The target surface covered by this binder runs from an exposed strand to a neighbouring helix, with hydrophobic side chains between them and lysines around the rim. It belongs to microtubule-associated protein 1 light chain 3 gamma, from Osteoglossocephalai. The binder is a nanobody of 120 residues. Every structure and binding verdict here comes from computation, not experiment.

Target sequence: MAPFEKSMEMMPFKQRKCLATRKDEVCSIRSKFPNKLPVIVERYIREKTLPLLDKTKFLVPSELTLGQFLCLLRNKIALDSSQTLFLLVAEKSMSCMSSSMGDIYSHHRDADGFLYITYASQEVFGAPQLAARLPS

Starting binder: EVQLVESGGGVVQPGRSLRLSCAASGFTFDNYEDHWVRQAPGKGLEWIGWIDSGGNTNYNPSLKSLVTISRDDSTNTLYLQMNSLRAEDTAIYYCARFVEVGDLLYADYWGKGTLVTVSS

Folding the sequences together gives this model.
């Protein structure tokens, strides 16, 4: 994989694509995959140790639990069992591993129709309330 | 839709080997990753490794010397070979699949699991 291309993809998805384009993408995804949830997964902007994912767009079944999704993400970024991976939704740390992705999506999806999840190696405090979904 | 069925679990003595299977049905995608994950009693999920459609593998470093993941494309069956089993390898073993379609990744279904008990 080319490092330069990976570097170009470091910008947040919302900064790379306008609202109209993001809504069009969700509409297209829902047309092709009506039974899956469209999710954007990105590395926390101040994360220093975890690698970037190859791809940011995920389709997940609604019955998948947060714990199952976390485990698959750990495999994808090749973390060992001692490393902690936190998932943040609306910049809030998510800790209920039995929650379904469907429940999370219904409560936290963005106005554009994507669910946004950020991953980090450390729990993040204090930032989420200031950054929640205001600039849609 | 995709269904994944694990089999091959059971009671096995320490030091022995065991081969688990995961039969996949209902799909013909070109690009996918098949994952093995386990959950020991009272513990969280632990990833074991994955194999992609091209045959490339990636393993949890703590388990790398004990396990081998392979696949038979003619039967659409994923395998986990485990050697030198120990009591701490007692767990429910699951398979799961990521599928790539264009720039999208499906984080796909878990099977029901197969129980492996390592005890004398």

Numbering runs sequentially along each chain, not by an antibody scheme. At the start, L105 and A107 in the binder's CDR3 loop form backbone hydrogen bonds with K57 and L59 of the target's strand, while binder H35, V37, L45, W47 and W110 lie against the helix. Each round edits the best design so far, called the parent sequence, and is judged against it.

Round 1. How is predicted binding affected by D108G, in CDR3?

Result: Positively, and by a large margin. Binder D108 forms a salt bridge with target K36, whereas glycine only grazes target P61, L64 and L72. The bridge may be worth less than the cost of holding a carboxylate beside this nonpolar patch, or glycine may let the loop settle more comfortably. D108G enters the parent sequence.

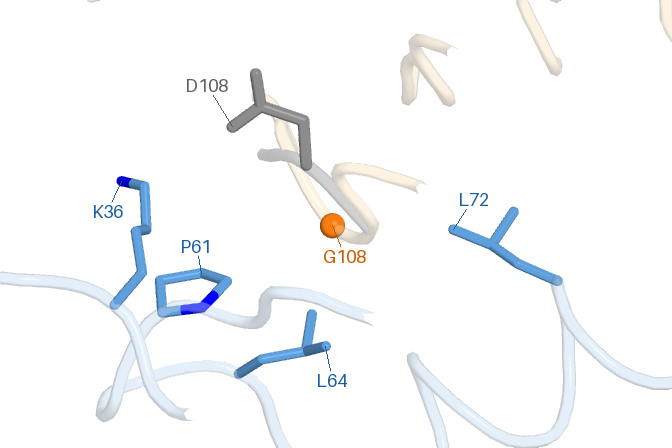
D108G is shown with the old side chain in gray, the new residue in orange, and target K36, P61, L64 and L72 in blue. Only one of the repeated predictions is pictured each time, with dashes for its possible hydrogen bonds; the description keeps to bonds found in a majority of the models.

Round 2. How would F98L, near the base of CDR3, change the interaction with the target?

Result: It is predicted to strengthen it. The phenylalanine rests against target F58, L72 and K76, and leucine keeps only K76. Elsewhere, binder N60 and S62 gain hydrogen bonds to S136 at the target's C terminus, while binder W50 loses one to target N75. The local contacts do not explain the gain, though a smaller side chain might relieve crowding. F98L is carried forward.

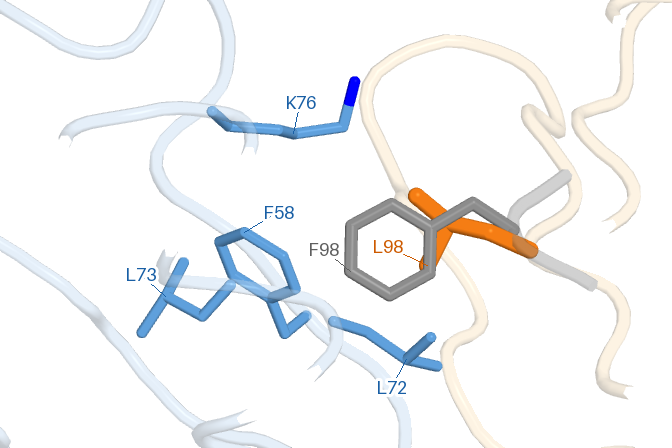
F98L is shown with target F58, L72, L73 and K76.

Round 3. Tighter or looser binding after the CDR3 edits L104Q and Y106T?

Result: Looser, as modelled. Glutamine at 104 stays against target K57 but loses target I29. Binder Y106 spreads across target K36, L59, V60 and P61, while threonine scarcely reaches L59. Reduced nonpolar coverage is a plausible cause, although the two edits cannot be separated. The parent sequence stays as it is.

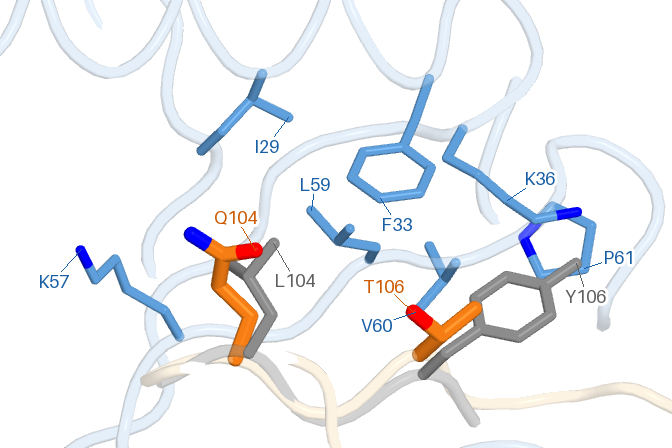
L104Q and Y106T are shown with target I29, F33, K36, K57, L59, V60 and P61.

Round 4. What is the verdict on A107F, in CDR3: tighter, looser or the same binding?

Result: About the same, by prediction. Both residues keep the backbone hydrogen bond to target L59. Alanine touches target F69, and the ring adds target F58, L72, L73 and K76. There is evidently room for an aromatic group in this hydrophobic hollow, but the added contacts bring no net gain here. The edit is set aside.

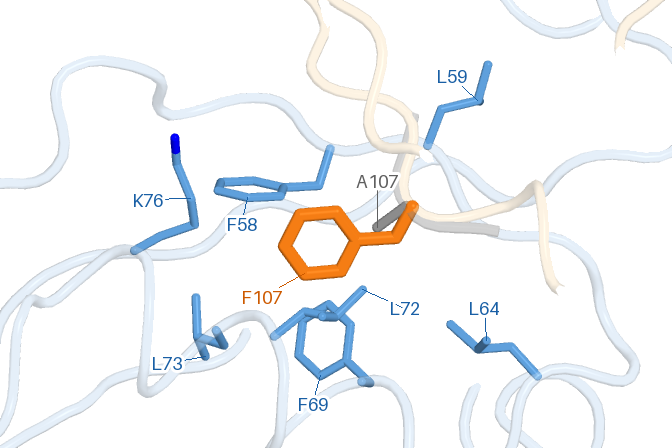
A107F is shown among target F58, L59, L64, F69, L72, L73 and K76.

Round 5. How does A96L, at the start of CDR3, change affinity for the target?

Result: It lowers the predicted affinity. Alanine and leucine both meet target L72, so the extra bulk finds no new partner. Around it, binder H35 loses contact with L72 and binder L98 gains it, which suggests that the larger residue disturbs an already snug fit. The parent sequence keeps A96.

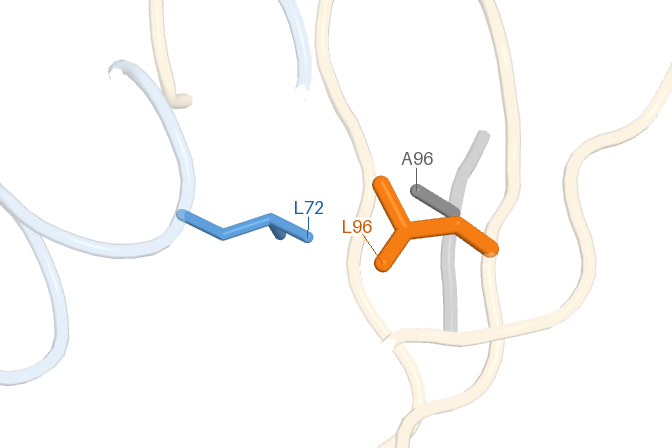
A96L is shown beside target L72.

Round 6. Put plainly, does L105E, in CDR3, help or harm binding?

Result: It harms computed binding. Binder L105 lies against target F58 and pairs its backbone with target K57 and L59. Glutamate loses all of this and only brushes target K55 and K57. Those lysines might seem to invite an acid, but the charge probably sits poorly beside F58 and unseats the strand pairing. The edit is dropped.

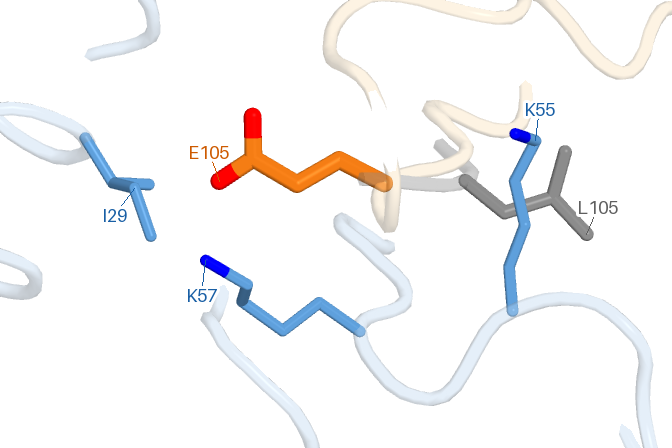
L105E is shown with target I29, K55 and K57, the old binder laid onto the new pose.

Round 7. How is binding affected by H35L in CDR1 together with L104R in CDR3?

Result: Hardly at all in the prediction, although the binder shifts on the target. Binder position 35 moves its contact from target L72 to C71. At 104, leucine's packing against target I29 and K57 gives way to arginine's faint contact with target K55 and K57. New contacts elsewhere, including binder E33 against target K76, may compensate. Neither edit is kept.

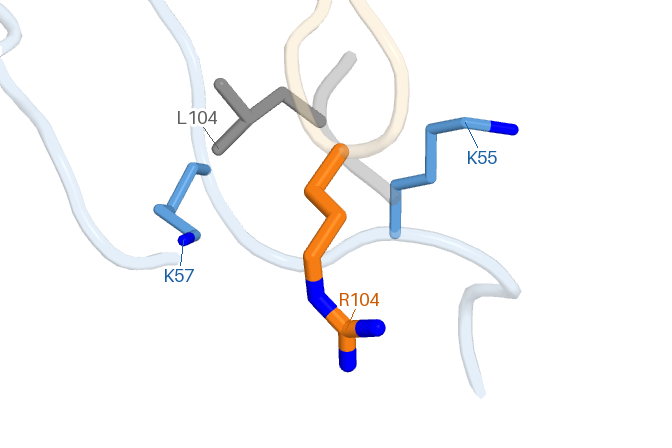
L104R is shown with target K55 and K57, the old binder laid onto the new pose.

Round 8. How would the CDR3 pair L98Y and L104I change the interaction?

Result: They are expected to weaken it. Binder position 98 trades target K76 for L72, and position 104 trades target I29 for L59 while keeping K57. Binder E1 also loses a salt bridge with target K36. A preference for leucine over an aromatic ring at 98 would agree with round 2, but L104I may share the responsibility. The parent sequence is unchanged.

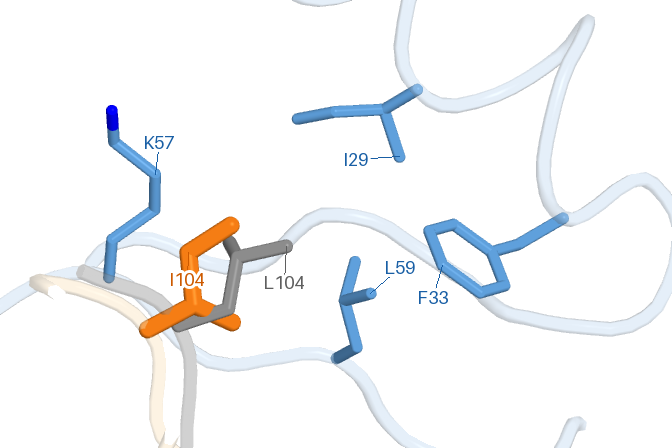
L104I is shown with target I29, F33, K57 and L59.

Round 9. Tighter or looser binding after L105A?

Result: Neither, really, as computed. Like leucine, alanine touches target F58 and holds the backbone hydrogen bonds to target K57 and L59. Set beside the glutamate variant, this suggests that intact strand pairing matters more here than a long side chain. The parent sequence retains L105.

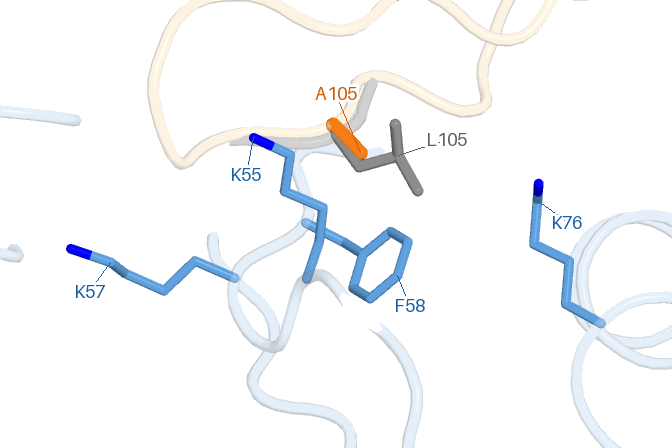
L105A is shown with target K55, K57, F58 and K76.

Round 10. What is the verdict on D103Y with G108D, both in CDR3: tighter, looser or the same?

Result: Predicted binding is looser. Binder D103 has a salt bridge with target K57, whereas tyrosine only skims target K55 and K57. Aspartate at 108 restores the bridge to target K36 and presses against target P61. One bridge is thus swapped for another, and this pair alone cannot show what each edit costs. Both are discarded.

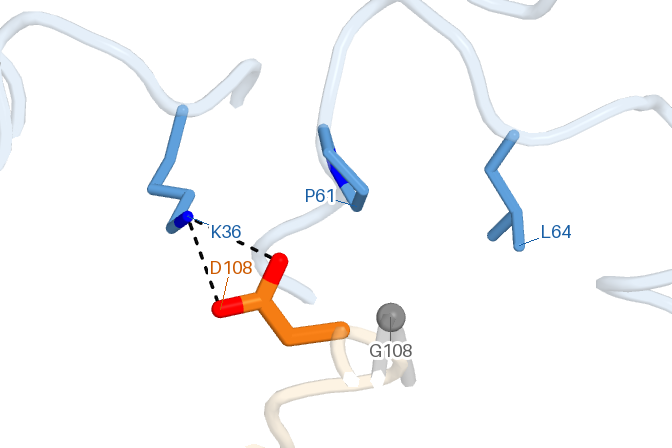
G108D is shown with target K36, P61 and L64.

Round 11. How does G108D on its own change affinity?

Result: Modelled affinity falls. Glycine's light contact with target P61 and L64 is replaced by packing and a salt bridge with target K36. This mirrors round 1 and supports the inference that aspartate costs more here than its bridge repays. It also means that round 10 need not imply any penalty from D103Y. Binder G108 stays.

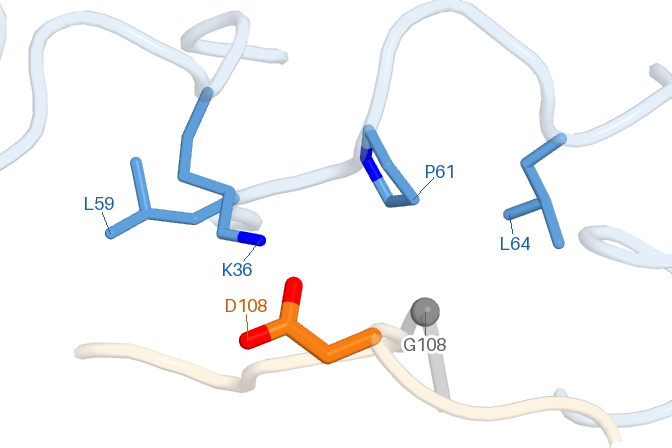
G108D is shown with target K36, L59, P61 and L64.

Round 12. Do G102Q and L105F, together in CDR3, help or harm binding?

Result: They harm it, according to the prediction. The backbone hydrogen bond between binder G102 and target K55 disappears, leaving glutamine with only a glancing contact. Phenylalanine at 105 preserves the strand pairing and the contact with target F58, and adds target K55 and K76. The loop may need glycine's flexibility, or the ring may be too bulky. Neither edit is carried forward.

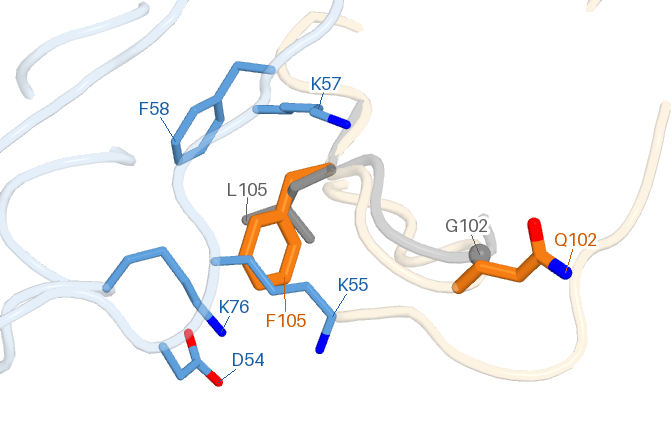
G102Q and L105F are shown with target D54, K55, K57, F58 and K76.

Round 13. How is binding affected by F29Y in CDR1 along with Y106I in CDR3?

Result: Positively, as modelled. Binder F29 has no consistent target contact, and tyrosine only just reaches target F33. Isoleucine at 106 keeps target K36 and L59, gives up V60 and P61, and gains F33. Binder Y109 also comes to rest on target K36. Isoleucine's hydrocarbon branches may suit this patch better than the smaller, polar threonine of round 3, but neither is tested alone. Both edits join the parent sequence.

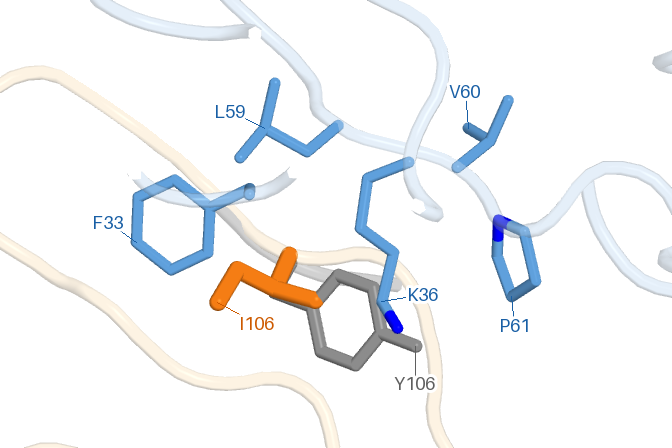
Y106I is shown with target F33, K36, L59, V60 and P61.

Round 14. How would V99D and A107F, both in CDR3, change the interaction?

Result: They are predicted to strengthen it. Binder position 99 makes no lasting target contact before or after. At 107, phenylalanine keeps alanine's contacts with target F58, L59 and F69, extends to V60, L64 and L72, and adds a backbone hydrogen bond to target K36. Binder E1 regains its salt bridge with that lysine. Filling the hollow may help, but A107F alone makes little difference in round 4, so the gain may depend on V99D or on the edits of round 13. Both new edits are kept.

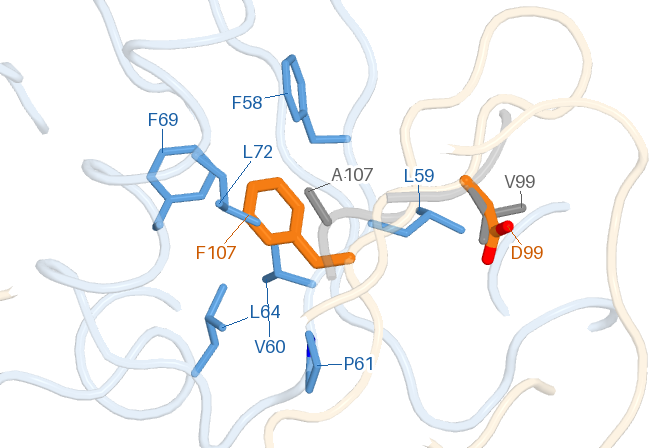
V99D and A107F are shown with target F58, L59, V60, P61, L64, F69 and L72.

Round 15. Tighter or looser binding after D30S, in CDR1?

Result: Neither, by prediction. Aspartate and serine both lack a steady contact with the target, so removing the charge probably matters little to the interface. The parent sequence keeps D30.

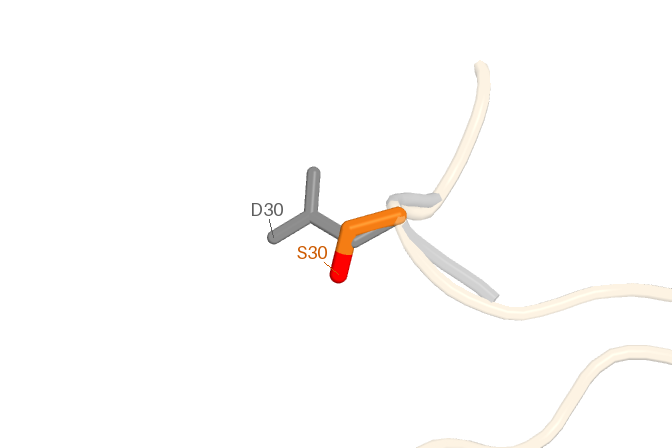
D30S is shown with no target residue close enough to be drawn.

The highest-ranked variant is that of round 14, which carries F29Y, F98L, V99D, Y106I, A107F and D108G. Its predicted binding is far better than that of the starting design, and its interface is modelled with confidence.

Final binder: EVQLVESGGGVVQPGRSLRLSCAASGFTYDNYEDHWVRQAPGKGLEWIGWIDSGGNTNYNPSLKSLVTISRDDSTNTLYLQMNSLRAEDTAIYYCARLDEVGDLLIFGYWGKGTLVTVSS

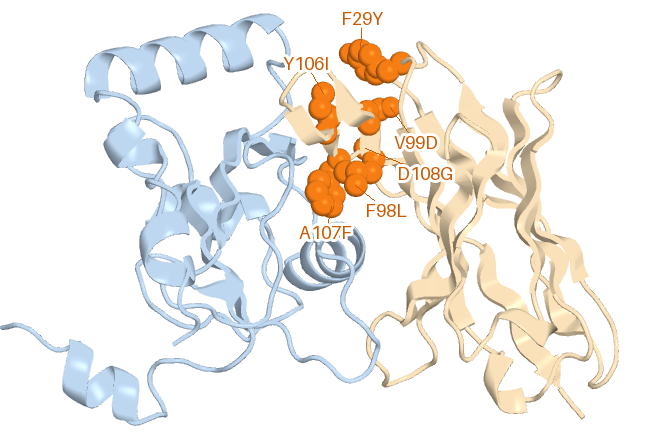
The whole final complex is shown with the target in pale blue, the binder in pale orange, and the side chains that differ from the start as orange spheres.

What does this target want from a binder? The predictions favor a CDR3 whose backbone pairs with target K57 and L59 through binder positions 105 and 107. Leucine or alanine serves at 105. The best variant follows it with isoleucine at 106, against target F33 and L59, and phenylalanine at 107, in the hollow between strand and helix, though each improves the design only alongside another edit. Single edits favor keeping the loop's base compact, with alanine at 96, leucine at 98 and glycine at 108.

Around this core, binder H35, V37, L45, W47, W50 and W110 cover the target's helix. Acidic residues meet the target's lysines, with binder E1 at K36, E33 and E100 at K76, and D103 at K57, although none of these is tested by itself.

The predictions argue against glutamate at 105, leucine at 96, aromatic bulk at 98 and aspartate at 108, even with its salt bridge. They also disfavor making 104 and 106 small or polar together, and combining glutamine at 102 with phenylalanine at 105. Overall, they favor intact backbone pairing and well-fitted nonpolar side chains at the centre, with charges left to the rim.